Mutations in an antibody Fv against a WYL domain-containing protein

The target is a WYL domain-containing protein from Pseudomonadota: MLSSSFWDFLQAYKETIMEQTLVVIHVRFANDGSVREIGECPSGTSPQDWFNALSRHSSNGYESLSGGRGAFRLEPAVIEQIKAAVLSPVT

The starting Fv, with its heavy (HC) and light (LC) chains each numbered sequentially: VH: QVQLVQSGPEVKKPGASVKVSCKASGYTFTSQTISWVRQAPGQGLEWLGWIRVRIGKTNYAQKFQGRVTMTTDTSTSTASMELRSLRSDDTAVYYCARMIRITIAGPRTRTSFIFDPWGQGTLVTVSS VL: DIQMTQSPVSLSASVGDRVTITCRASQSGNGVVNWYQQKPGRAPKLLIYYELRAETGGPSRFSGRGSETEFSLTISSLQPEDFATYYCQQTEGYTPTFGQGTKLEIK

Predicted starting complex, target first:
Amino acid sequence: MLSSSFWDFLQAYKETIMEQTLVVIHVRFANDGSVREIGECPSGTSPQDWFNALSRHSSNGYESLSGGRGAFRLEPAVIEQIKAAVLSPVT
Amino acid sequence: QVQLVQSGPEVKKPGASVKVSCKASGYTFTSQTISWVRQAPGQGLEWLGWIRVRIGKTNYAQKFQGRVTMTTDTSTSTASMELRSLRSDDTAVYYCARMIRITIAGPRTRTSFIFDPWGQGTLVTVSS
Amino acid sequence: DIQMTQSPVSLSASVGDRVTITCRASQSGNGVVNWYQQKPGRAPKLLIYYELRAETGGPSRFSGRGSETEFSLTISSLQPEDFATYYCQQTEGYTPTFGQGTKLEIK
């Protein structure tokens, strides 16, 4: 893990160069209804657990697409917040 | 509420220049990309270029290279587009629009963009 | 540059009809096409980006589909307020190209 000043740099970098952005997290389901692929999935988190975490955060943000697909639309900062919650110990 | 409000209509003679302004409100102007699109009467949409406000970087459509200059003034939250050496076929409604990056995150990340919102448009008439 | 060819150029339909407008790319790009609606005398308005409605609460009758070079906008049950011109927009390389537009008229 890099120093705490590296994390401060990354945050300032995001704020300085970040365009107004929107991230569409794409989901593909297998034929049995399980999550086959999902974007932005953190290492060490199953696709299903990541889908569930996004669903809990974005209760009205999921949208079905054709061909067994779906999407969440989120800002980058919100995605990082959910990732932090999924990866940290429960306290 | 995000809004883009453009300057009023212009009437110009061939060979002149025109400068159309676009004032932004309701969001952080310096983090934006402003795009310019025109529409000749009864015709479709034609992109002229964009400008990244914070760094002033521009990308002009090849058709307009050498004739167009896009600038910003962060103190007034205003983007401007100047078109030089006007011809009668430059008669059009000129729009500014906020250009927002869209990331499609899947097995492979794809990048895209949208124009949202648009200014109300500025009619520029070029006649002799 | 990727050229976008829309069809039809114009279309007349009745309230309640299912309408499909197509847009063909001259070559494959990033696979992301947007759709704008423009009513007479007004600026274009983002309607669909990728395959998603621009507003979460927006009318569900609008849907976008497509792959590689073939893209479509479908209106499942045409309403009187849908009378407008529709434009597709390709998004490859941050150098947008628009289709020439499809004028939708209500019979």
């Amino acid at each position: 893990m890099l120093s705490s000043s590296f994390w401060d740099f990354l945050q300032a970098y995001k704020e300085t160069i970040m365009e107004q952005t929107l991230v569409v997290i794409h989901v593909r389901f297998a034929n049995d209804g399980s999550v086959r692929e999902i974007g932005e999935c953190p290492s060490g988190t199953s696709p299903q657990d990541w889908f569930n975490a996004l669903s809990r955060h974005s209760s009205n943000g999921y949208e079905s697409l054709s061909g067994g697909r779906g999407a969440f639309r989120l800002e980058p900062a919100v995605i990082e917040q959910i990732k932090a919650a999924v990866l940290s110990p429960v306290t | 509420q995000v809004q883009l409000v453009q300057s009023g209509p212009e009437v110009k003679k061939p060979g002149a220049s025109v400068k159309v302004s676009c004032k932004a409100s309701g969001y952080t102007f310096t983090s934006q990309t402003i795009s310019w699109v025109r529409q000749a009467p009864g015709q479709g949409l034609e992109w002229l270029g964009w400008i990244r406000v914070r760094i002033g970087k521009t990308n002009y459509a090849q058709k307009f290279q050498g004739r167009v200059t896009m600038t910003t003034d962060t103190s007034t939250s205003t983007a401007s587009m100047e078109l030089r050496s006007l011809r009668s076929d430059d008669t059009a409604v000129y729009y500014c629009a906020r250009m927002i990056r869209i990331t499609i995150a899947g097995p492979r990340t794809r990048t895209s963009f949208i124009f949202d919102p648009w200014g109300q448009g500025t009619l520029v008439t070029v006649s002799s | 540059d990727i050229q976008m060819t829309q069809s039809p150029v114009s279309l007349s339909a009745s309230v309640g009809d299912r309408v499909t407008i197509t847009c063909r790319a001259s070559q494959s790009g990033n696979g992301v096409v947007n759709w704008y609606q423009q009513k007479p005398g007004r600026a274009p308005k983002l309607l669909i980006y990728y395959e998603l409605r621009a507003e979460t609460g927006g009318p569900s009758r609008f849907s976008g589909r497509g792959s590689e070079t073939e893209f479509s906008l479908t209106i499942s049950s045409l309403q009187p307020e849908d009378f407008a011109t529709y434009y597709c927009q390709q998004t490859e390389g941050y150098t947008p190209t628009f289709g020439q537009g499809t004028k939708l008229e209500i019979k």

All structures and outcomes described here are computed predictions, plausible but not confirmed by measurement.

The first mutant combines HC T33K, LC E51Q and LC L52Q, and is a far poorer predicted binder than the start. Originally, LC E51 forms a salt bridge with target R69, LC L52 nestles among target V24, E63, L65, A71 and R73, and HC T33 grazes target E19. The mutant cannot be placed reliably on the target, so its contacts offer no explanation.

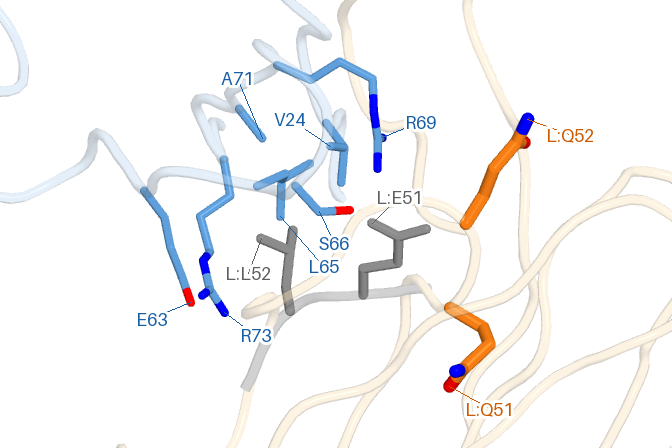
LC L52Q and E51Q, overlaid on the starting pose near target V24, L65 and R69, with old side chains gray, new ones orange and target residues blue. These views use one predicted model apiece and draw its polar contacts as dashes; the text counts only contacts that most of the models share.

LC E51F alone gives a poorer predicted binder than the start. The phenylalanine, in CDR-L2, only brushes target L65 and R69, which probably does not repay the loss of the glutamate's salt bridge.

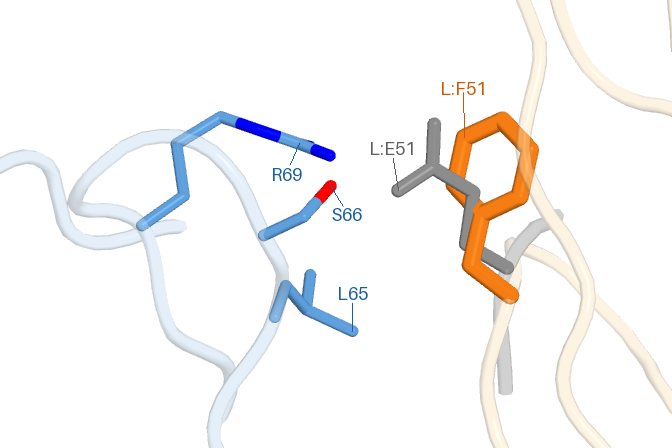
LC E51F beside target L65, S66 and R69.

With HC R54S, LC Y49L and LC L52Y, the Fv is a far poorer predicted binder. These mutations replace an arginine resting on target I17, a framework tyrosine that touches target L22 and hydrogen-bonds to target R73, and the well-surrounded LC L52. No reliable pose emerges to show which change matters, and the start remains the best design so far.

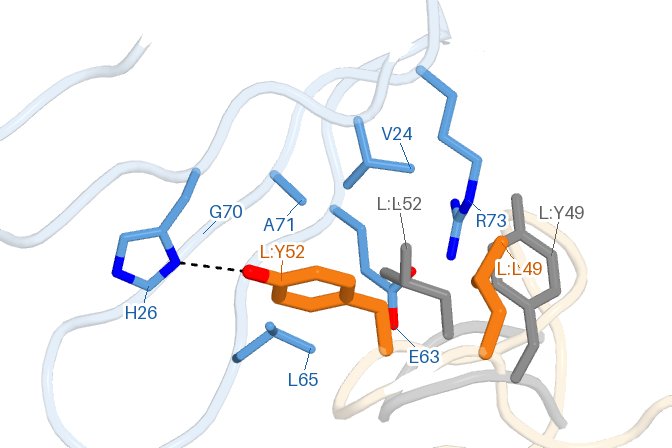
LC L52Y and Y49L with target V24, E63, L65 and R73.

LC Y50W, R53K and E55Q together make a better predicted binder, and all three are carried forward. The tyrosine at LC 50 lay against target H26 alone, whereas tryptophan also covers target V24 and L65. LC K53 keeps a backbone hydrogen bond to target R73 but lacks the arginine's salt bridge with target E63. LC Q55 skims target R73, and LC Y49 stops packing against that residue. Wider nonpolar coverage is a plausible benefit, though this mutant cannot separate the three changes.

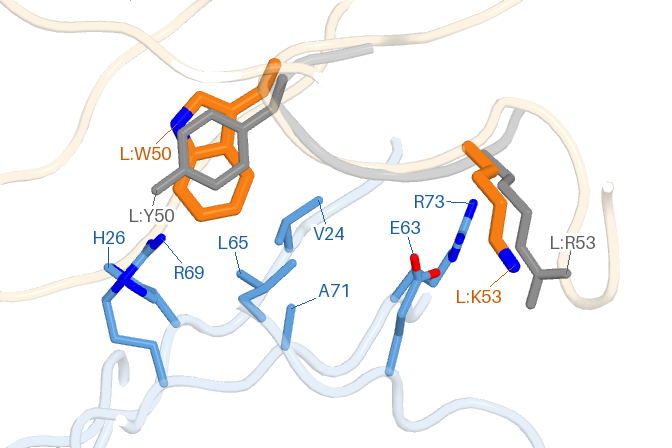
LC Y50W and R53K with target V24, H26, E63, L65 and R73.

Adding LC E51N yields a poorer predicted binder than the best design so far. Asparagine lies against target L65 and hydrogen-bonds to target R69, but this neutral interaction appears to be an inadequate substitute for a charge pair.

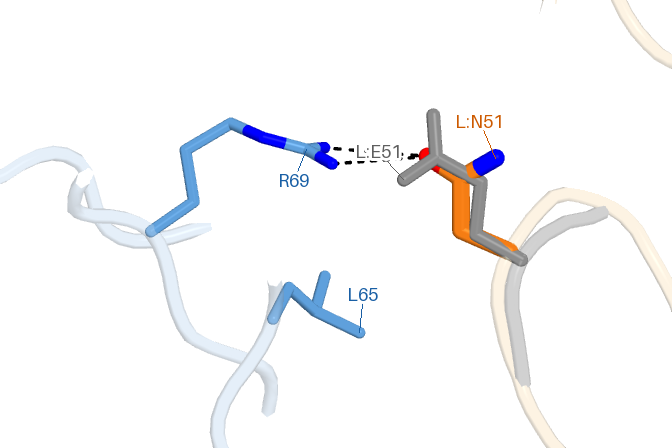
LC E51N beside target L65 and R69.

HC T103Y, in CDR-H3, produces a better predicted binder and is kept. Like threonine, tyrosine pairs its backbone with target L22 and V24 and touches target V23. It also reaches the helical target residues F6 and F9, and hydrogen-bonds to target E40 and the backbone of target F6. Elsewhere, HC R101 gains a salt bridge with target E19, HC R54 meets target M18, and HC A105 meets target G39. A larger side chain with more nonpolar surface may suit this site between strand and helix.

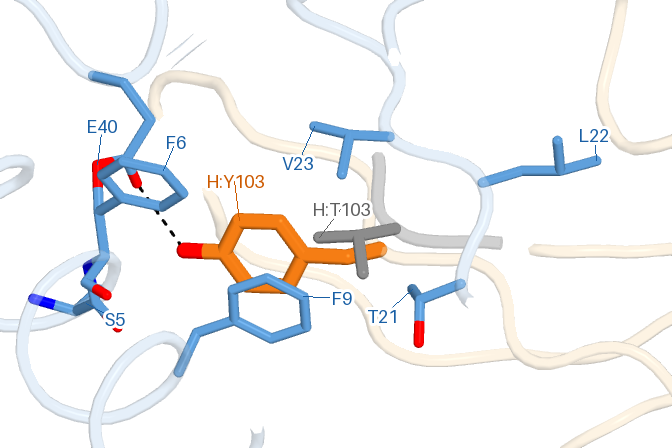
HC T103Y among target F6, F9, V23 and E40.

The reversion LC W50Y is a poorer predicted binder. The smaller ring retains target H26 but gives up target V24 and L65, although LC L52 picks up the latter. Two heavy-chain contacts, with target M18 and F9, also lapse. This isolates LC W50 as useful in itself, probably because its indole spans more of the target's strands.

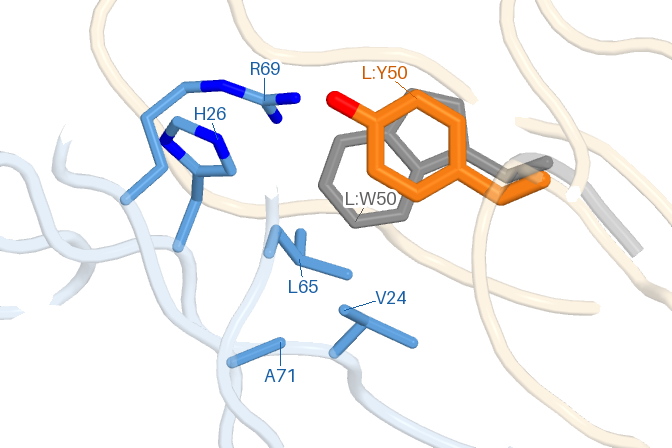
LC W50Y against target V24, H26 and L65.

With LC T56G, predicted binding is about unchanged, and the mutation is not kept. Threonine only skirts target N60 and R73, so there seems little to lose. Glycine makes no lasting contact, and a new salt bridge from LC K53 to target E63 brings no net gain.

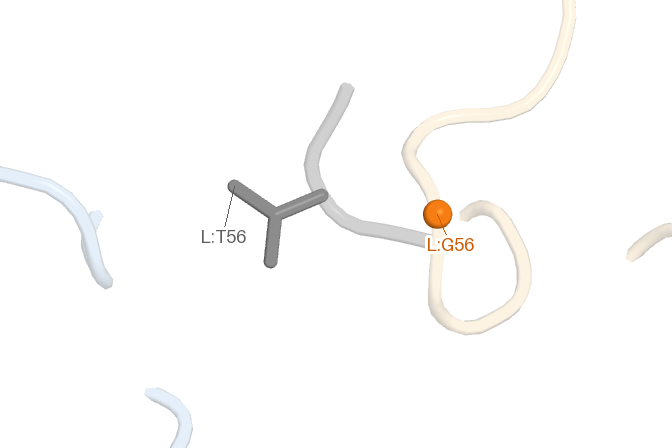
LC T56G, with the old binder overlaid on the new pose and no target residue near enough to draw.

Combining HC Q32V, LC Y49K and LC T56S makes a poorer predicted binder. Where LC Y49 hydrogen-bonded to target R73, lysine now sets one positive charge beside another. HC V32 loses glancing contacts with target E19 and Q20, LC S56 hydrogen-bonds to the backbone of target N60, and the HC R101 salt bridge disappears. Repulsion is a reasonable suspect, but the lysine is not tested alone.

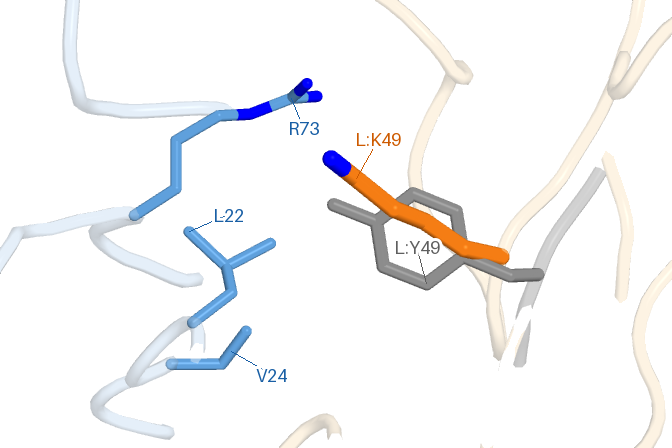
LC Y49K near target L22, V24 and R73.

HC R101V is a comparable predicted binder to the best design so far, which stays in place. Valine gives up the salt bridge with target E19 but lies against target F9 and T21, and its backbone pairs with target Q20 as well as L22. These gains may offset both the lost charge pair and the contacts shed by HC S31, T33 and R54.

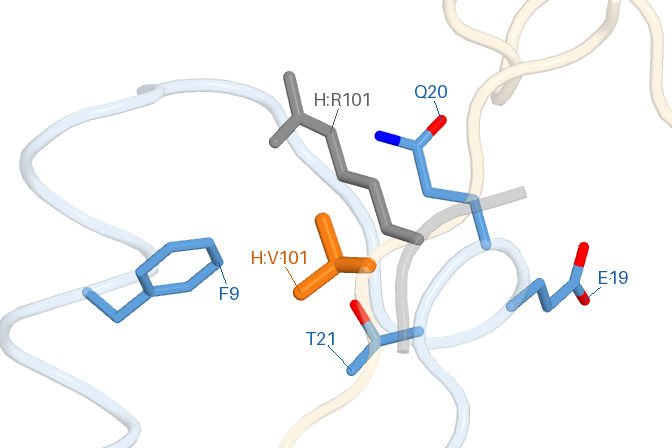
HC R101V with target F9, E19, Q20 and T21.

A mutant bearing HC Y103W, LC E51Q and LC K53Y is a poorer predicted binder. HC W103 preserves the backbone pairing but none of the tyrosine's other contacts. LC Q51 reduces the salt bridge with target R69 to a hydrogen bond, while LC Y53 maintains the backbone bond to target R73. The result echoes LC E51N, although any of the three mutations could contribute.

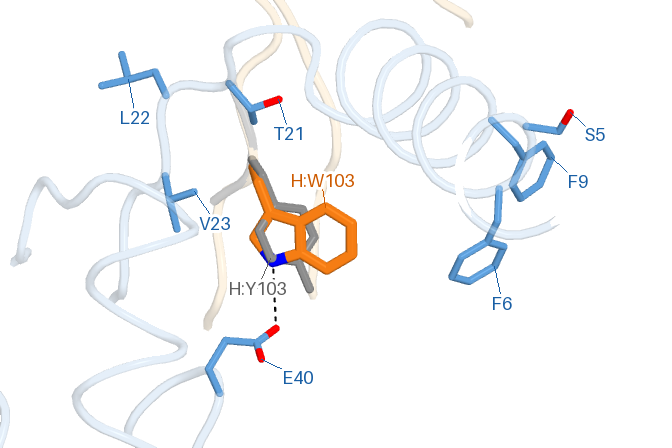
HC Y103W among target F6, F9, V23 and E40.

HC P107W gives a better predicted binder, which becomes the best design so far. Proline touched only target E37, whereas tryptophan spreads across target H26, V27, R28, E37 and R69. Its broad, flat ring probably suits the histidine and the long arms of these charged residues. HC R101 also gains backbone pairing with target Q20, while LC L52 loses touch with target R73.

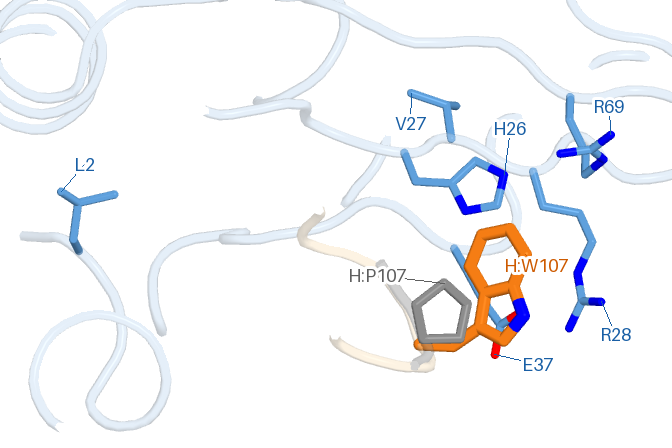
HC P107W with target H26, V27, R28, E37 and R69.

Introducing HC T30L, S31K and M99R leaves predicted binding much the same, and none is retained. HC L30 makes no stable contact, HC K31 pairs its backbone with target Q20, and HC R99 forms a salt bridge with target E19. However, HC R52 loses its own bridge to that glutamate, and HC Y103 and W107 shed some packing, so the changes appear to cancel.

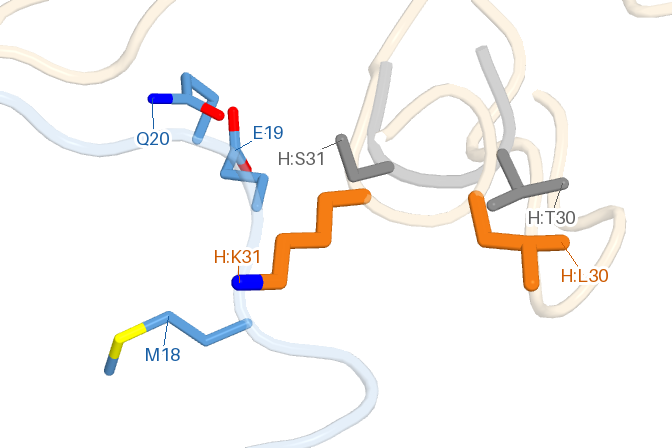
HC S31K and T30L near target M18, E19 and Q20.

HC I102G makes the Fv a far poorer predicted binder. Isoleucine sits against target L22, which glycine hardly reaches. Losses extend further: HC R52 packing against target E19, HC R101 pairing with target Q20, and HC W107 contact with target R28. Glycine probably both removes a hydrophobic contact and loosens the stretch of CDR-H3 that follows the target strand.

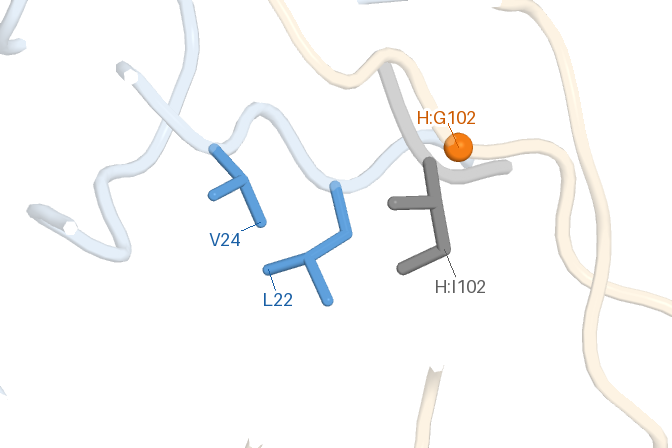
HC I102G beside target L22 and V24.

Together, HC A105W, HC G106Q and LC A54W give a far poorer predicted binder. All three find partners: HC W105 meets target V23 and E40 with its backbone pairing intact, HC Q106 meets target H26, and LC W54 meets target L22 and R73. Yet HC R52, R101 and W107 suffer the same losses as with HC I102G. Added bulk may disturb the fit, but the contacts do not fully explain so large a drop.

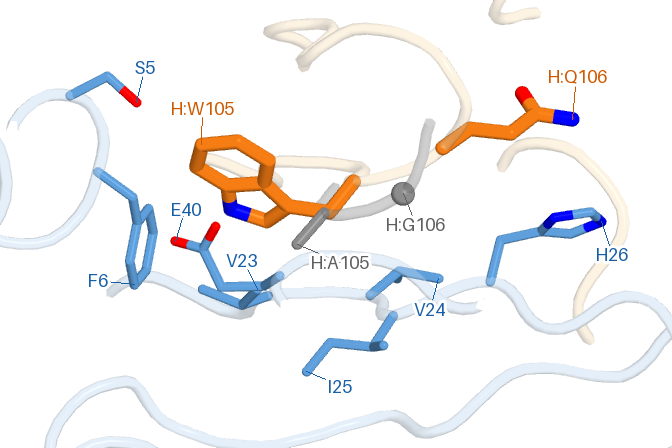
HC A105W and G106Q with target V23, V24, H26 and E40.

HC Y103I is neither a better nor a poorer predicted binder to any clear degree, so tyrosine stays. Isoleucine keeps the backbone pairing and leans on target T21, forgoing target S5, F6, F9, V23 and E40. The tyrosine's extra hydrogen bonds therefore seem dispensable, and hydrophobic packing in either direction may suffice.

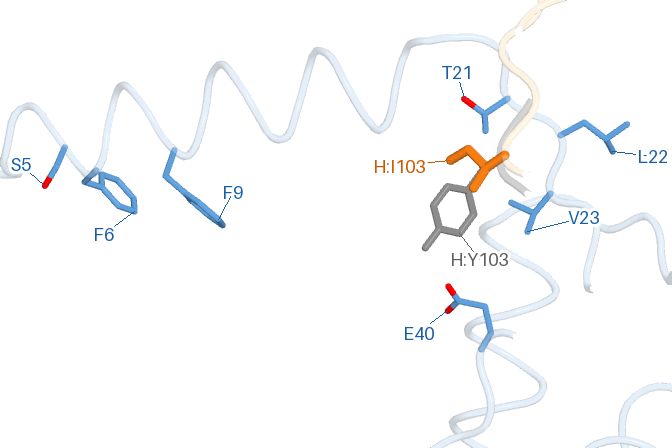
HC Y103I among target F6, F9, T21 and V23.

HC R54Q results in a similar predicted binder and is not adopted. The CDR-H2 arginine rests on target M18 and glutamine finds no regular partner, suggesting that this contact contributes little.

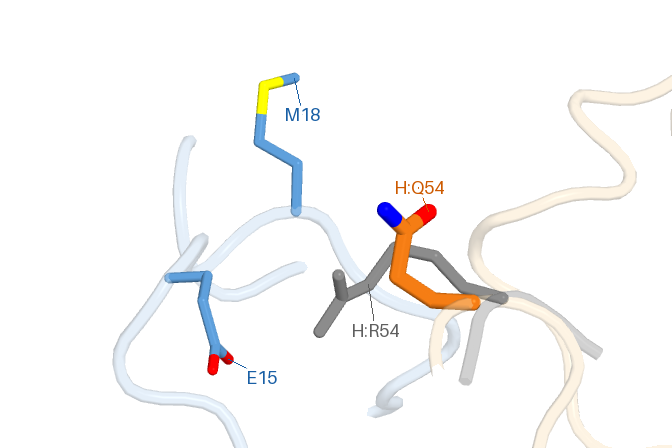
HC R54Q near target E15 and M18.

LC E51F, now made on the best design so far, is again a poorer predicted binder. The salt bridge with target R69 gives way to faint contacts with target E63, L65 and R69, and LC R65 loses a hydrogen bond to target S66. The negative charge evidently matters in this background too.

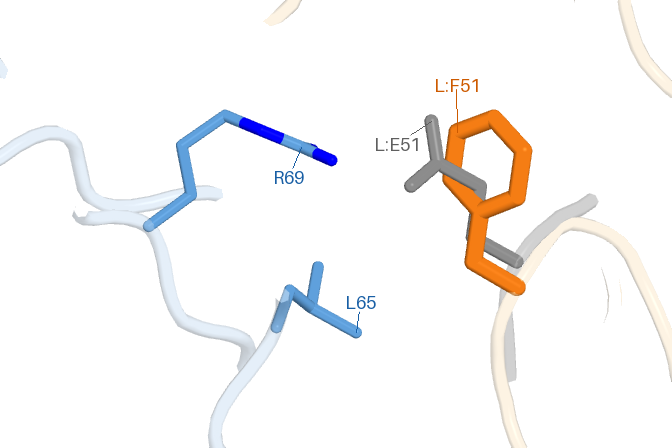
LC E51F beside target L65 and R69.

The best design overall, a far better predicted binder than the start, carries HC T103Y and P107W with LC Y50W, R53K and E55Q: VH: QVQLVQSGPEVKKPGASVKVSCKASGYTFTSQTISWVRQAPGQGLEWLGWIRVRIGKTNYAQKFQGRVTMTTDTSTSTASMELRSLRSDDTAVYYCARMIRIYIAGWRTRTSFIFDPWGQGTLVTVSS VL: DIQMTQSPVSLSASVGDRVTITCRASQSGNGVVNWYQQKPGRAPKLLIYWELKAQTGGPSRFSGRGSETEFSLTISSLQPEDFATYYCQQTEGYTPTFGQGTKLEIK

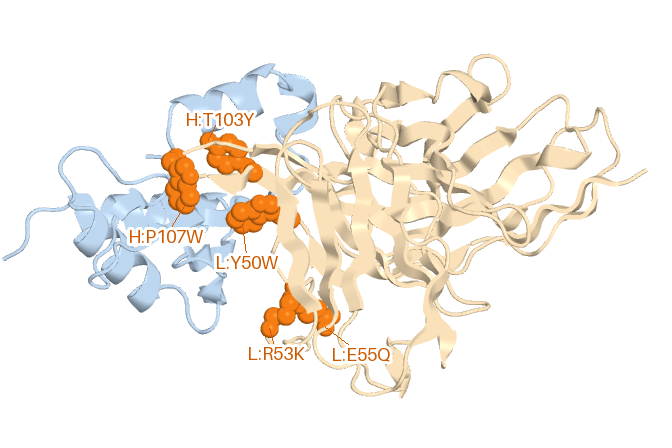
The final complex, with the target pale blue, the binder pale orange and the side chains that differ from the start as orange spheres.

The predictions favor a binder whose CDR-H3 runs along the target strand, with HC 101, 103 and 105 pairing their backbones with target Q20, L22, V24 and H26. Along this stretch they favor hydrophobic isoleucine at HC 102 against target L22, tyrosine or isoleucine at HC 103, and a broad tryptophan ring at HC 107 over target H26, R28 and E37. In the light chain they favor tryptophan at LC 50 across target V24, H26 and L65, and negatively charged glutamate at LC 51 opposite target R69. LC Y49 and L52 also seem worth preserving, although they are changed only in combinations.

HC 54, HC 101 and LC 56 tolerate the replacements tried. The predictions argue against neutral residues at LC 51 and glycine at HC 102 and, less certainly, against a positive charge at LC 49 beside target R73 or combined bulk at HC 105, HC 106 and LC 54.